User: The target is the sigma 54 modulation protein / S30EA ribosomal protein from Planctomycetota: MDWQIRGLNISLSKPLKKHTESKLIAPLRKFKNAVNKVVIRFQDADLANHHSEVSAKALVILSNGRVIEIEQTNRNYYDAINQLADRIKLNVSKNLNKQRDKQRRASTRRVGNLFKRRSSN

The starting nanobody, numbered sequentially along its chain, is: QVQLQESGGGLVQPGGSLRLSCAASGSIIRPYDIGWYRQPPGKQREWVATIFRVGLMAYADSVKGRFAISRDNAKNTVYLQMNDLKPEDTAVYYCNAQKGSIDSWGQGTQVTVSS

This is the structural model for those sequences.
């Protein structure tokens, strides 16, 4: 699993980088067969009413080529990362369960033609 | 709707190189994530590489260091440079364009790596 942590318009401090690695990257290693690359970008958020807010954006590239994009804002980067980590784990788990269900249905159906279900749950 | 046409497939010896092209029509490719996928004989289709609309590139582990994806917006084309080809790279290669709910596929080009 490749990963990259960057500040877009900020200097990335060593404590913030270490926190991101421990809180967000390390837990995702359990999904290393499903997650190809993780890119985290930090920036000061440019919001009309929230000039002191910050943003953490994740791009999670899965081994099947699909991507999960999540952006989390907060008043500080540590809280943004904590919330982002929880959302990423949930979204990765949902995507993996969806892929397993799709594979089971394709296996069981023994479809030799184009009758794939368009509306699956 | 965007339409995709792959080209550049063929027969090559192990260690050889090929350059695949994915030419798009009906829409410009700049706002799309463009991916290459392959289907080896008797196997399910697998992801190879993607170039995202923001310029980030990602590769499957089996092709890292050997394959390079690139995009030429002026020619409305994405390329897959394949170097140091191995017999296990033998597959039909498909180009895919994704934007929102749009998910478009080309018809594929055969790549065969054989001594």
């Amino acid at each position: 699993m490749d990963w990259q942590i960057r500040g877009l318009n900020i200097s990335l401090s060593k404590p913030l980088k270490k926190h991101t690695e421990s809180k967000l990257i390390a837990p995702l290693r359990k999904f290393k067969n499903a997650v190809n690359k993780v890119v985290i970008r930090f920036q000061d958020a440019d919001l009309a009413n929230h000039h002191s807010e910050v943003s953490a954006k994740a791009l999670v590239i899965l081994s099947n080529g699909r991507v999960i994009e999540i952006e989390q804002t907060n008043r500080n980067y540590y809280d943004a990362i904590n919330q982002l980590a929880d959302r990423i784990k949930l979204n990765v788990s949902k995507n993996l369960n969806k892929q397993r269900d799709k594979q089971r249905r394709a296996s069981t159906r023994r479809v030799g033609n184009l009758f794939k279900r368009r509306s699956s749950n | 709707q965007v339409q995709l046409q792959e080209s550049g497939g063929g027969l090559v010896q192990p260690g050889g190189s090929l350059r695949l092209s994915c030419a798009a029509s009906g829409s410009i490719i700049r706002p799309y994530d463009i991916g290459w996928y392959r289907q080896p004989p008797g196997k399910q289709r697998e992801w190879v590489a993607t170039i995202f609309r923001v310029g980030l590139m990602a590769y499957a582990d089996s092709v890292k260091g050997r394959f390079a994806i690139s995009r030429d917006n002026a020619k409305n084309t994405v390329y897959l440079q394949m170097n140091d080809l191995k017999p296990e790279d033998t597959a039909v290669y498909y180009c895919n364009a994704q934007k929102g709910s749009i998910d478009s596929w080309g018809q594929g080009t055969q790549v065969t790596v054989s001594s």

Where does it sit?

Model: It lies across several target strands and a loop. Framework Trp47 rests on target Asn36, Ile61, Asn64 and Gly65, and binder Lys64 pairs with target Asp2. In CDR2, Phe52, Leu56 and Ala58 cover a hydrophobic patch of target Val39, Ile61 and Val67. All structures and outcomes here come from comparing computed interfaces, with nothing measured.

User: The first round is R53T/V54D in CDR2. Arg53 grazes target Glu69, and Val54 has no steady partner. Does the variant retain, exceed or fall short of the starting binding?

Model: It is predicted to fall far short. No reliable pose emerges, so contacts cannot explain the loss.

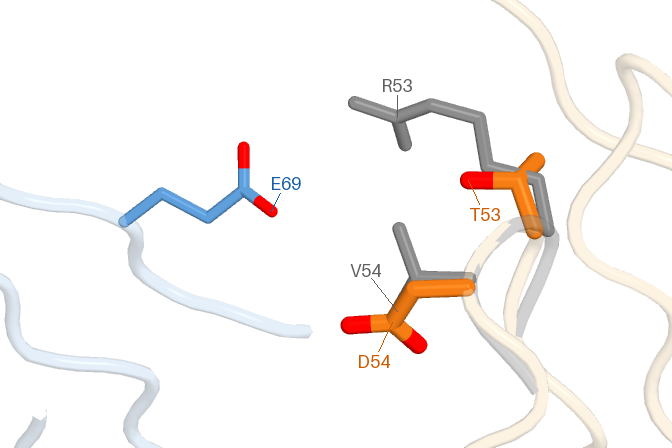
R53T/V54D overlaid on the earlier pose near target Glu69, with old side chains gray, new ones orange and target residues blue. These views use one predicted model apiece and draw its polar contacts as dashes; only those that persist from model to model count as bonds in the text.

User: Binder Phe52 lies against target Ile61 and Val67. Is F52Y a gain-of-binding mutation?

Model: Yes, a large predicted gain makes it the best design so far. Tyrosine keeps that packing and hydrogen-bonds to the backbone of target Gly65, probably anchoring the ring. The pose shifts, and binder Tyr37 and Gln98 gain hydrogen bonds to the target's Asn64 backbone and Arg66, respectively.

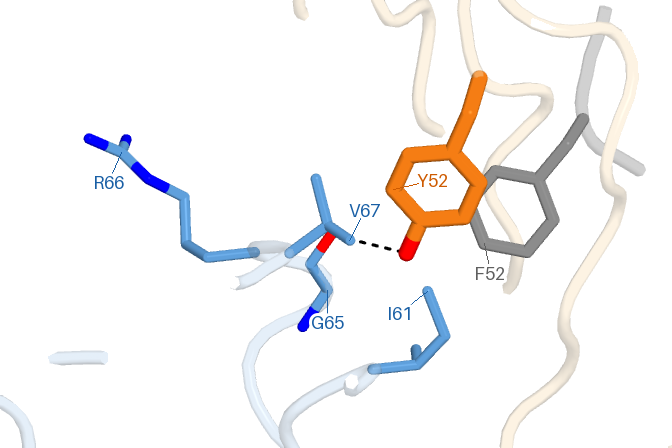
F52Y with target Ile61, Gly65, Arg66 and Val67.

User: Binder Thr50 brushes target Gly65, and Arg53 now forms a salt bridge with target Glu69. Does adding T50S/R53Q enhance affinity?

Model: No, predicted affinity is comparable, so neither is kept. Ser50 makes the same faint contact, while Gln53 loses the bridge as the pose shifts. That bridge seems dispensable here.

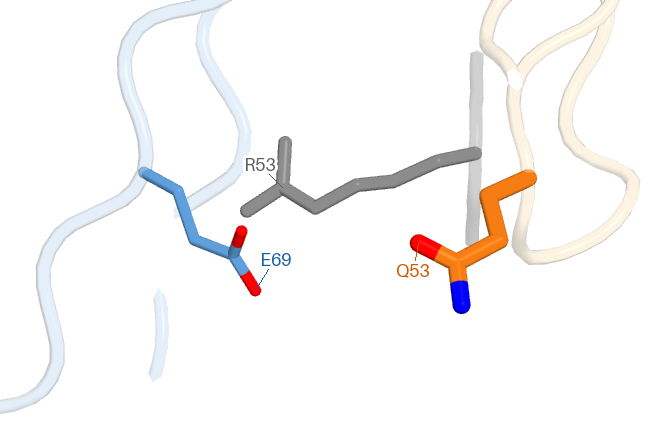
R53Q beside target Glu69.

User: Y52W/R53Y replaces both the hydrogen-bonded tyrosine and that bridging arginine. Is the binder stickier?

Model: No, it is modelled as far less sticky, with no dependable pose. Tryptophan may be too bulky, but neither mutation is tested alone.

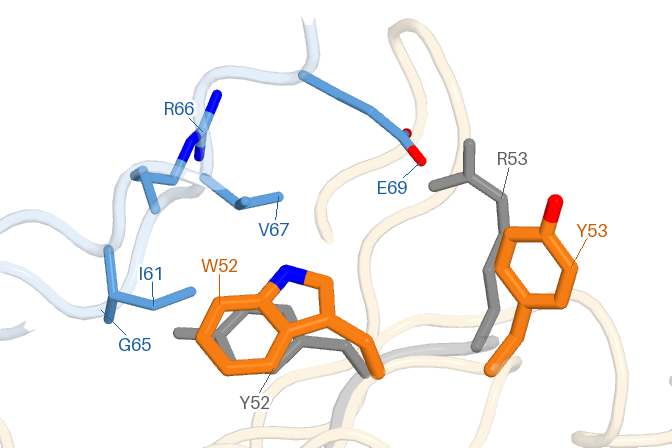
Y52W/R53Y overlaid on the earlier pose, with target Ile61, Gly65, Val67 and Glu69.

User: Asp33 in CDR1 just reaches target Val67. Which binds more strongly, the D33H variant or the best design so far?

Model: The predictions favor F52Y alone. His33 packs against target Val67 and hydrogen-bonds to target Glu69, but the pose shifts and binder Trp47 loses target Asn36, Ile61 and Ser63. That loss may outweigh the gains.

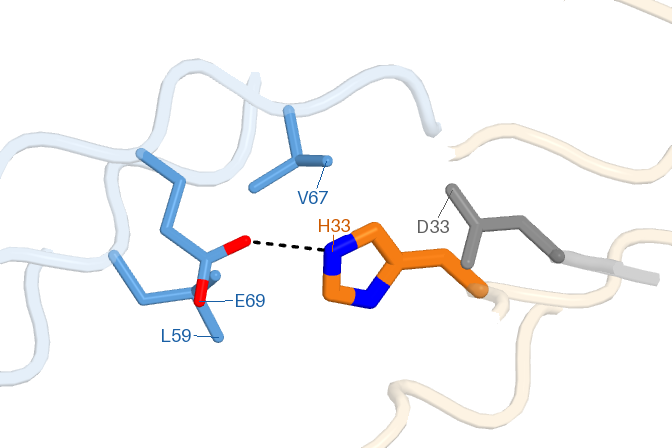
D33H with target Leu59, Val67 and Glu69.

User: Binder Val54 lightly touches target Leu59. Does V54D match, exceed or fall short of the best design so far?

Model: Its computed binding falls short. Asp54 forms a salt bridge with target Arg41, while binder Arg53 loses its own. Since that loss was tolerated earlier, the cost may lie in placing a charge beside the hydrophobic patch.

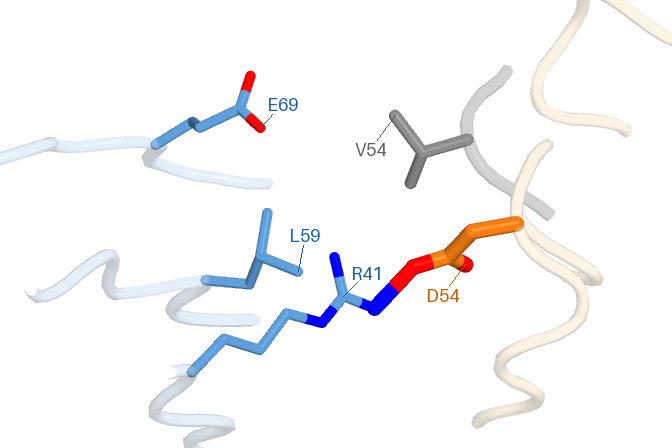
V54D with target Arg41, Leu59 and Glu69.

User: Binder Tyr52 holds target Ile61, Gly65 and Val67, while Leu56 covers target Val39 and Ile61. Does Y52L/L56I gain binding?

Model: No, predicted binding is neutral, and the pair is set aside. Leu52 loses the hydrogen bond but adds target Leu59, and Ile56 meets target Lys37 and Val39. In the shifted pose, binder Gln98 releases target Arg66. Gains and losses plausibly cancel.

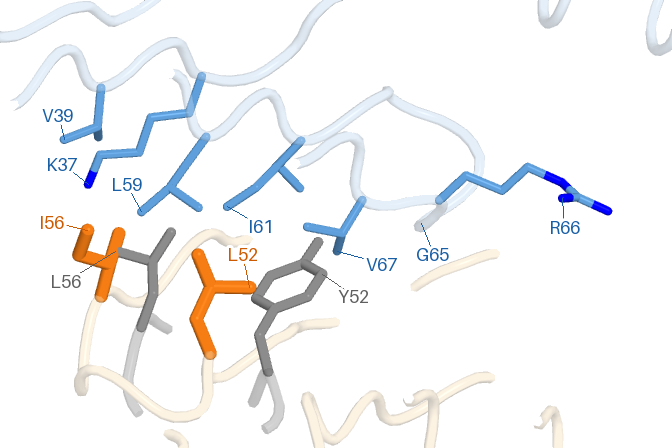
Y52L/L56I with target Lys37, Val39, Leu59, Ile61 and Val67.

User: In CDR2, Thr50 skims target Gly65, Ala58 contacts target Ile61, and the Tyr59 backbone hydrogen-bonds to target Asn36. Is T50I/A58P/Y59T stickier?

Model: No, it is predicted to be much less sticky and finds no convincing pose. Proline could distort the binder's strand, though the three effects cannot be separated.

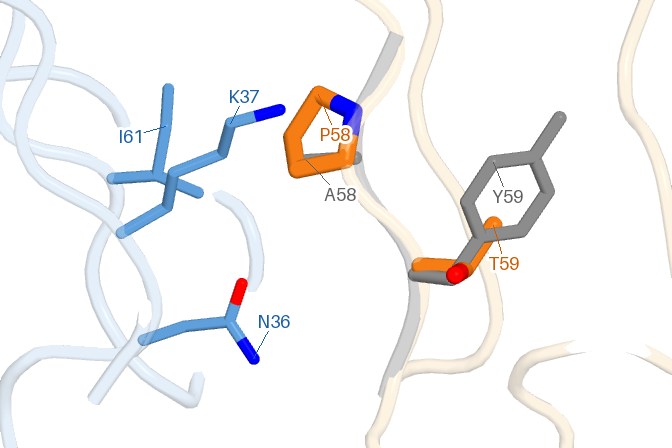
A58P/Y59T overlaid on the earlier pose, with target Asn36, Lys37 and Ile61.

User: D33H/Y52L replaces the aspartate grazing target Val67 and the tyrosine bonded to target Gly65. How does it rank against the F52Y design?

Model: It is predicted to bind more strongly and becomes the best design so far. His33 engages target Val67 and Glu69, and Leu52 spans target Leu59, Ile61 and Val67. The pose shifts, moving binder Tyr37's hydrogen bond to the backbone of target Gly65. Histidine hurt alongside Tyr52, so the smaller leucine may allow a fit that accommodates it.

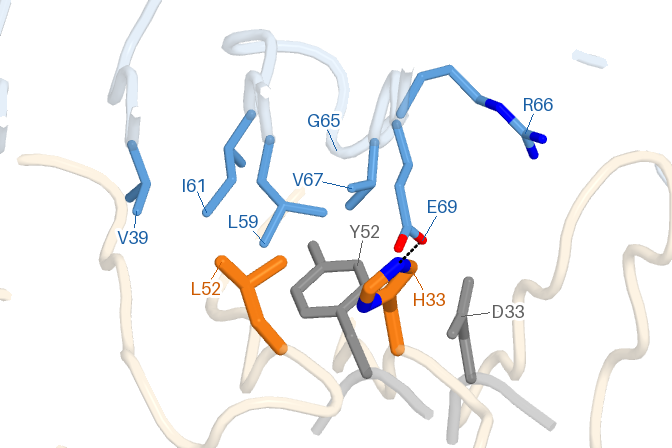
D33H/Y52L with target Leu59, Ile61, Gly65, Val67 and Glu69.

User: Binder Val54 now rests on target Arg41 and Leu59, and Leu56 on target Val39. Does V54D/L56Y retain, exceed or fall short of this design's binding?

Model: It falls short in the prediction. Asp54 pairs with target Arg41, and Tyr56 contacts target Gln4, Lys37 and Val39. However, binder Met57 loses its backbone hydrogen bond to target Lys37, and Trp47 and Ala58 lose some packing. The new side chains may unsettle their neighbors.

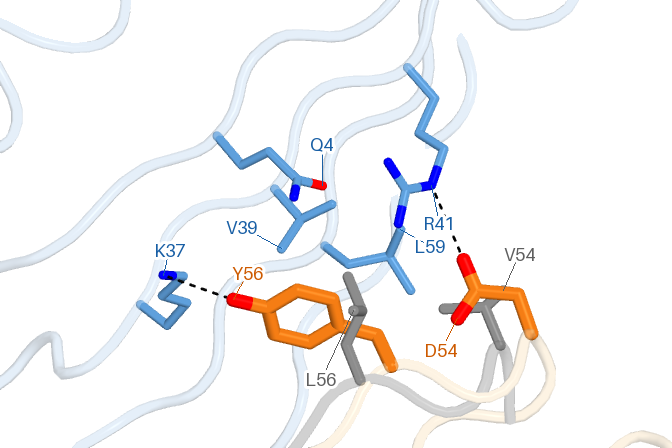
V54D/L56Y with target Gln4, Lys37, Val39, Arg41 and Leu59.

User: Binder Leu52 and Val54 share target Leu59, while Arg53 bridges to target Glu69 near target Lys57. Is L52Y/R53E/V54E a gain-of-binding variant?

Model: No, predicted binding drops sharply. Tyr52 regains its hydrogen bond and Glu54 pairs with target Arg41, but Glu53 faces the likewise negative target Glu69. Repulsion probably contributes, along with lost packing by binder Ala58.

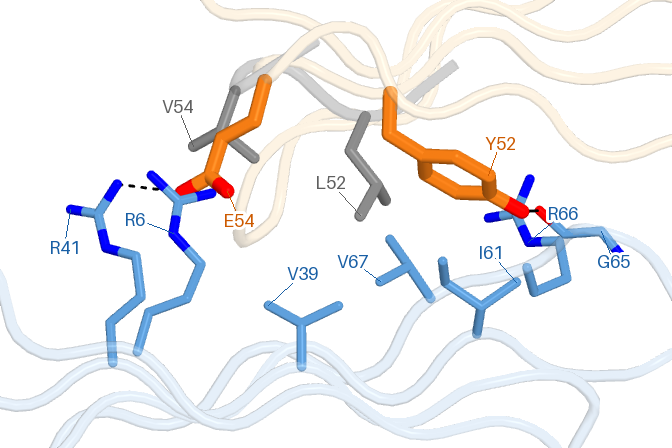
L52Y/V54E with target Arg41, Ile61, Gly65 and Val67.

User: Gln98 in CDR3 hydrogen-bonds to target Arg66 and the backbones of target Gly65 and Val67. Does Q98V enhance affinity?

Model: No, expected affinity is diminished. Valine's side chain cannot form those bonds and finds no lasting contact, which likely explains the decline.

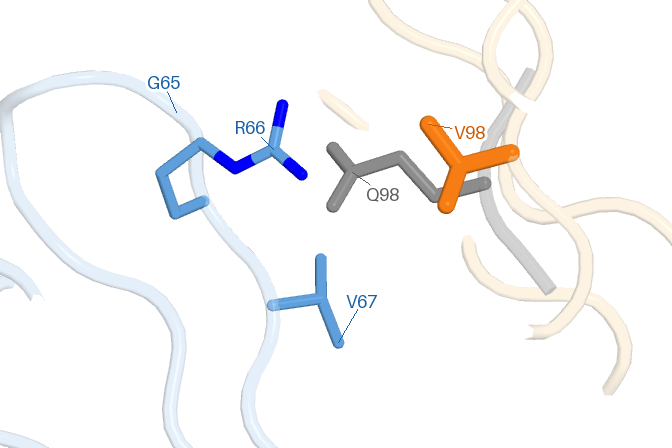
Q98V with target Gly65, Arg66 and Val67.

User: Binder His33 and Arg53 both engage target Glu69, and Val54 touches target Arg41 and Leu59. Does H33N/R53T/V54D make the binder stickier?

Model: No, it is modelled as less sticky. Asp54 bridges to target Arg41, but neither Asn33 nor Thr53 holds target Glu69. The pose shifts and binder Gln98 loses both bonds to the target backbone, probably more than one salt bridge can repay.

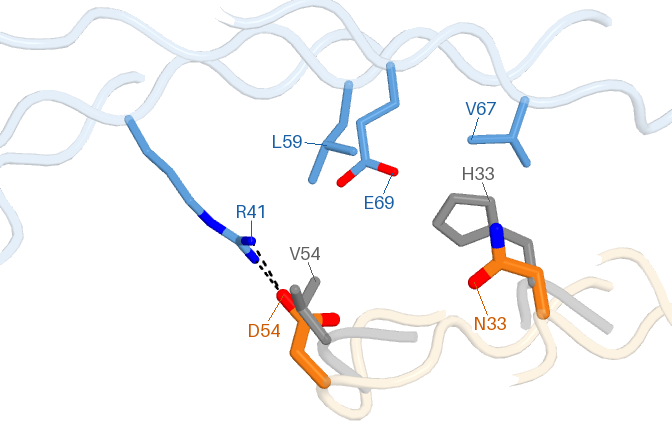
H33N/V54D with target Arg41, Leu59, Val67 and Glu69.

User: Binder Thr50 only skims target Ile61, Gly65 and Val67. Which binds more strongly, T50V or the best design so far?

Model: Neither, as their predictions look equivalent, so threonine stays. Val50 packs against target Ile61 while binder Val54 loses target Leu59, perhaps an even trade.

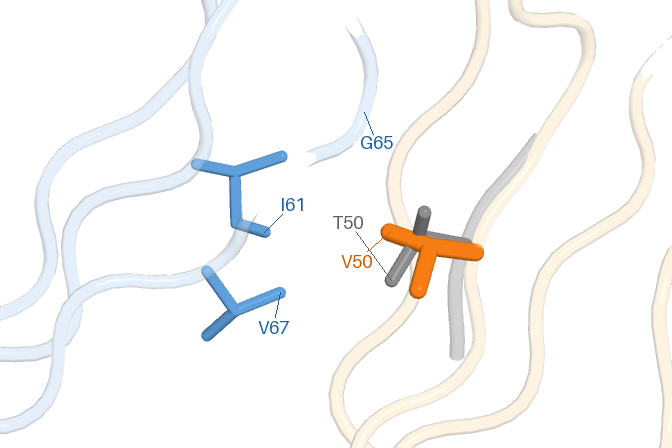
T50V with target Ile61, Gly65 and Val67.

User: Binder Tyr59 has only a glancing contact with target Asn36 in this design. Does Y59M retain, raise or lower binding?

Model: It retains the predicted binding and is not adopted. Met59 touches the same residue just as lightly, suggesting the ring contributes little.

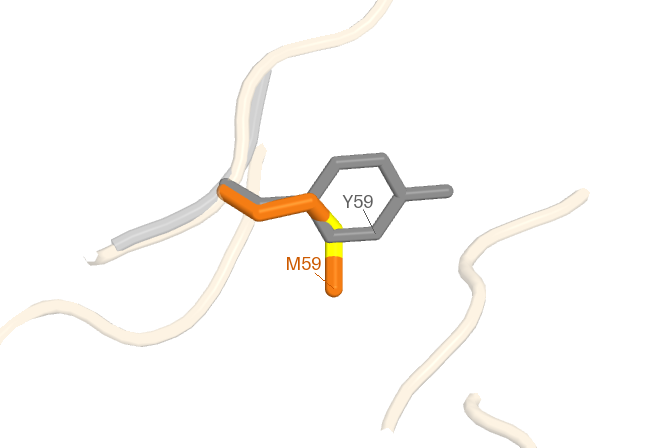
Y59M, with no target residue near enough to draw.

User: Binder Thr50 still skims the hydrophobic patch, Leu56 contacts target Val39, and Ser101 in CDR3 has no stable partner. Does T50M/L56T/S101T gain binding?

Model: Yes, it gains predicted binding and is kept. Met50 packs against target Ile61, Gly65 and Val67. Thr56 hydrogen-bonds to target Gln4 and contacts target Lys37 and Val39. Thr101 makes no steady contact, and binder Ala58 loses target Ile61. Methionine's reach and threonine's hydroxyl at 56 are plausible contributors, but none of the mutations is isolated.

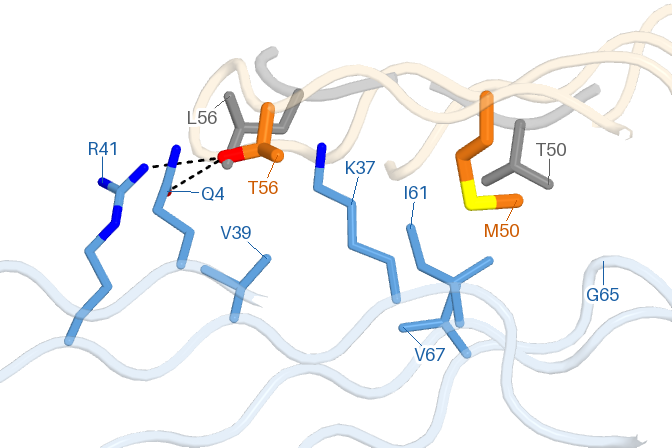
T50M/L56T with target Gln4, Lys37, Val39, Ile61, Gly65 and Val67.

User: Which design is best overall?

Model: The one carrying D33H/T50M/F52L/L56T/S101T, which has a confidently modelled interface and is predicted to bind far better than the start: QVQLQESGGGLVQPGGSLRLSCAASGSIIRPYHIGWYRQPPGKQREWVAMILRVGTMAYADSVKGRFAISRDNAKNTVYLQMNDLKPEDTAVYYCNAQKGTIDSWGQGTQVTVSS

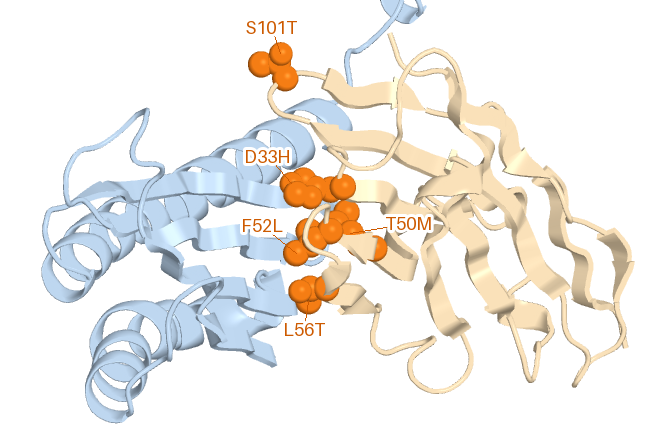
The final complex, with the target pale blue, the binder pale orange and side chains that differ from the start as orange spheres.

User: What does this target want from a binder?

Model: The predictions favor hydrophobic cover over target Leu59, Ile61 and Val67, supplied by binder Trp47, Met50, Leu52 and Val54. Tyrosine also serves at 52, but His33, which reaches target Glu69, is favored only together with leucine there.

Around that patch, they favor polar partners. Binder Gln98 and Tyr37 hydrogen-bond to the target's Gly65 to Val67 stretch, Thr56 reaches target Gln4, and the CDR2 backbone meets target Asn36 and Lys37. Binder Lys64 and Asp103 pair with target Asp2 and Arg66.

They disfavor an acid at binder position 54, even when it forms a salt bridge, and valine in place of Gln98. Tryptophan at 52, glutamate at 53 and proline at 58 also look risky, though each appears only alongside other mutations.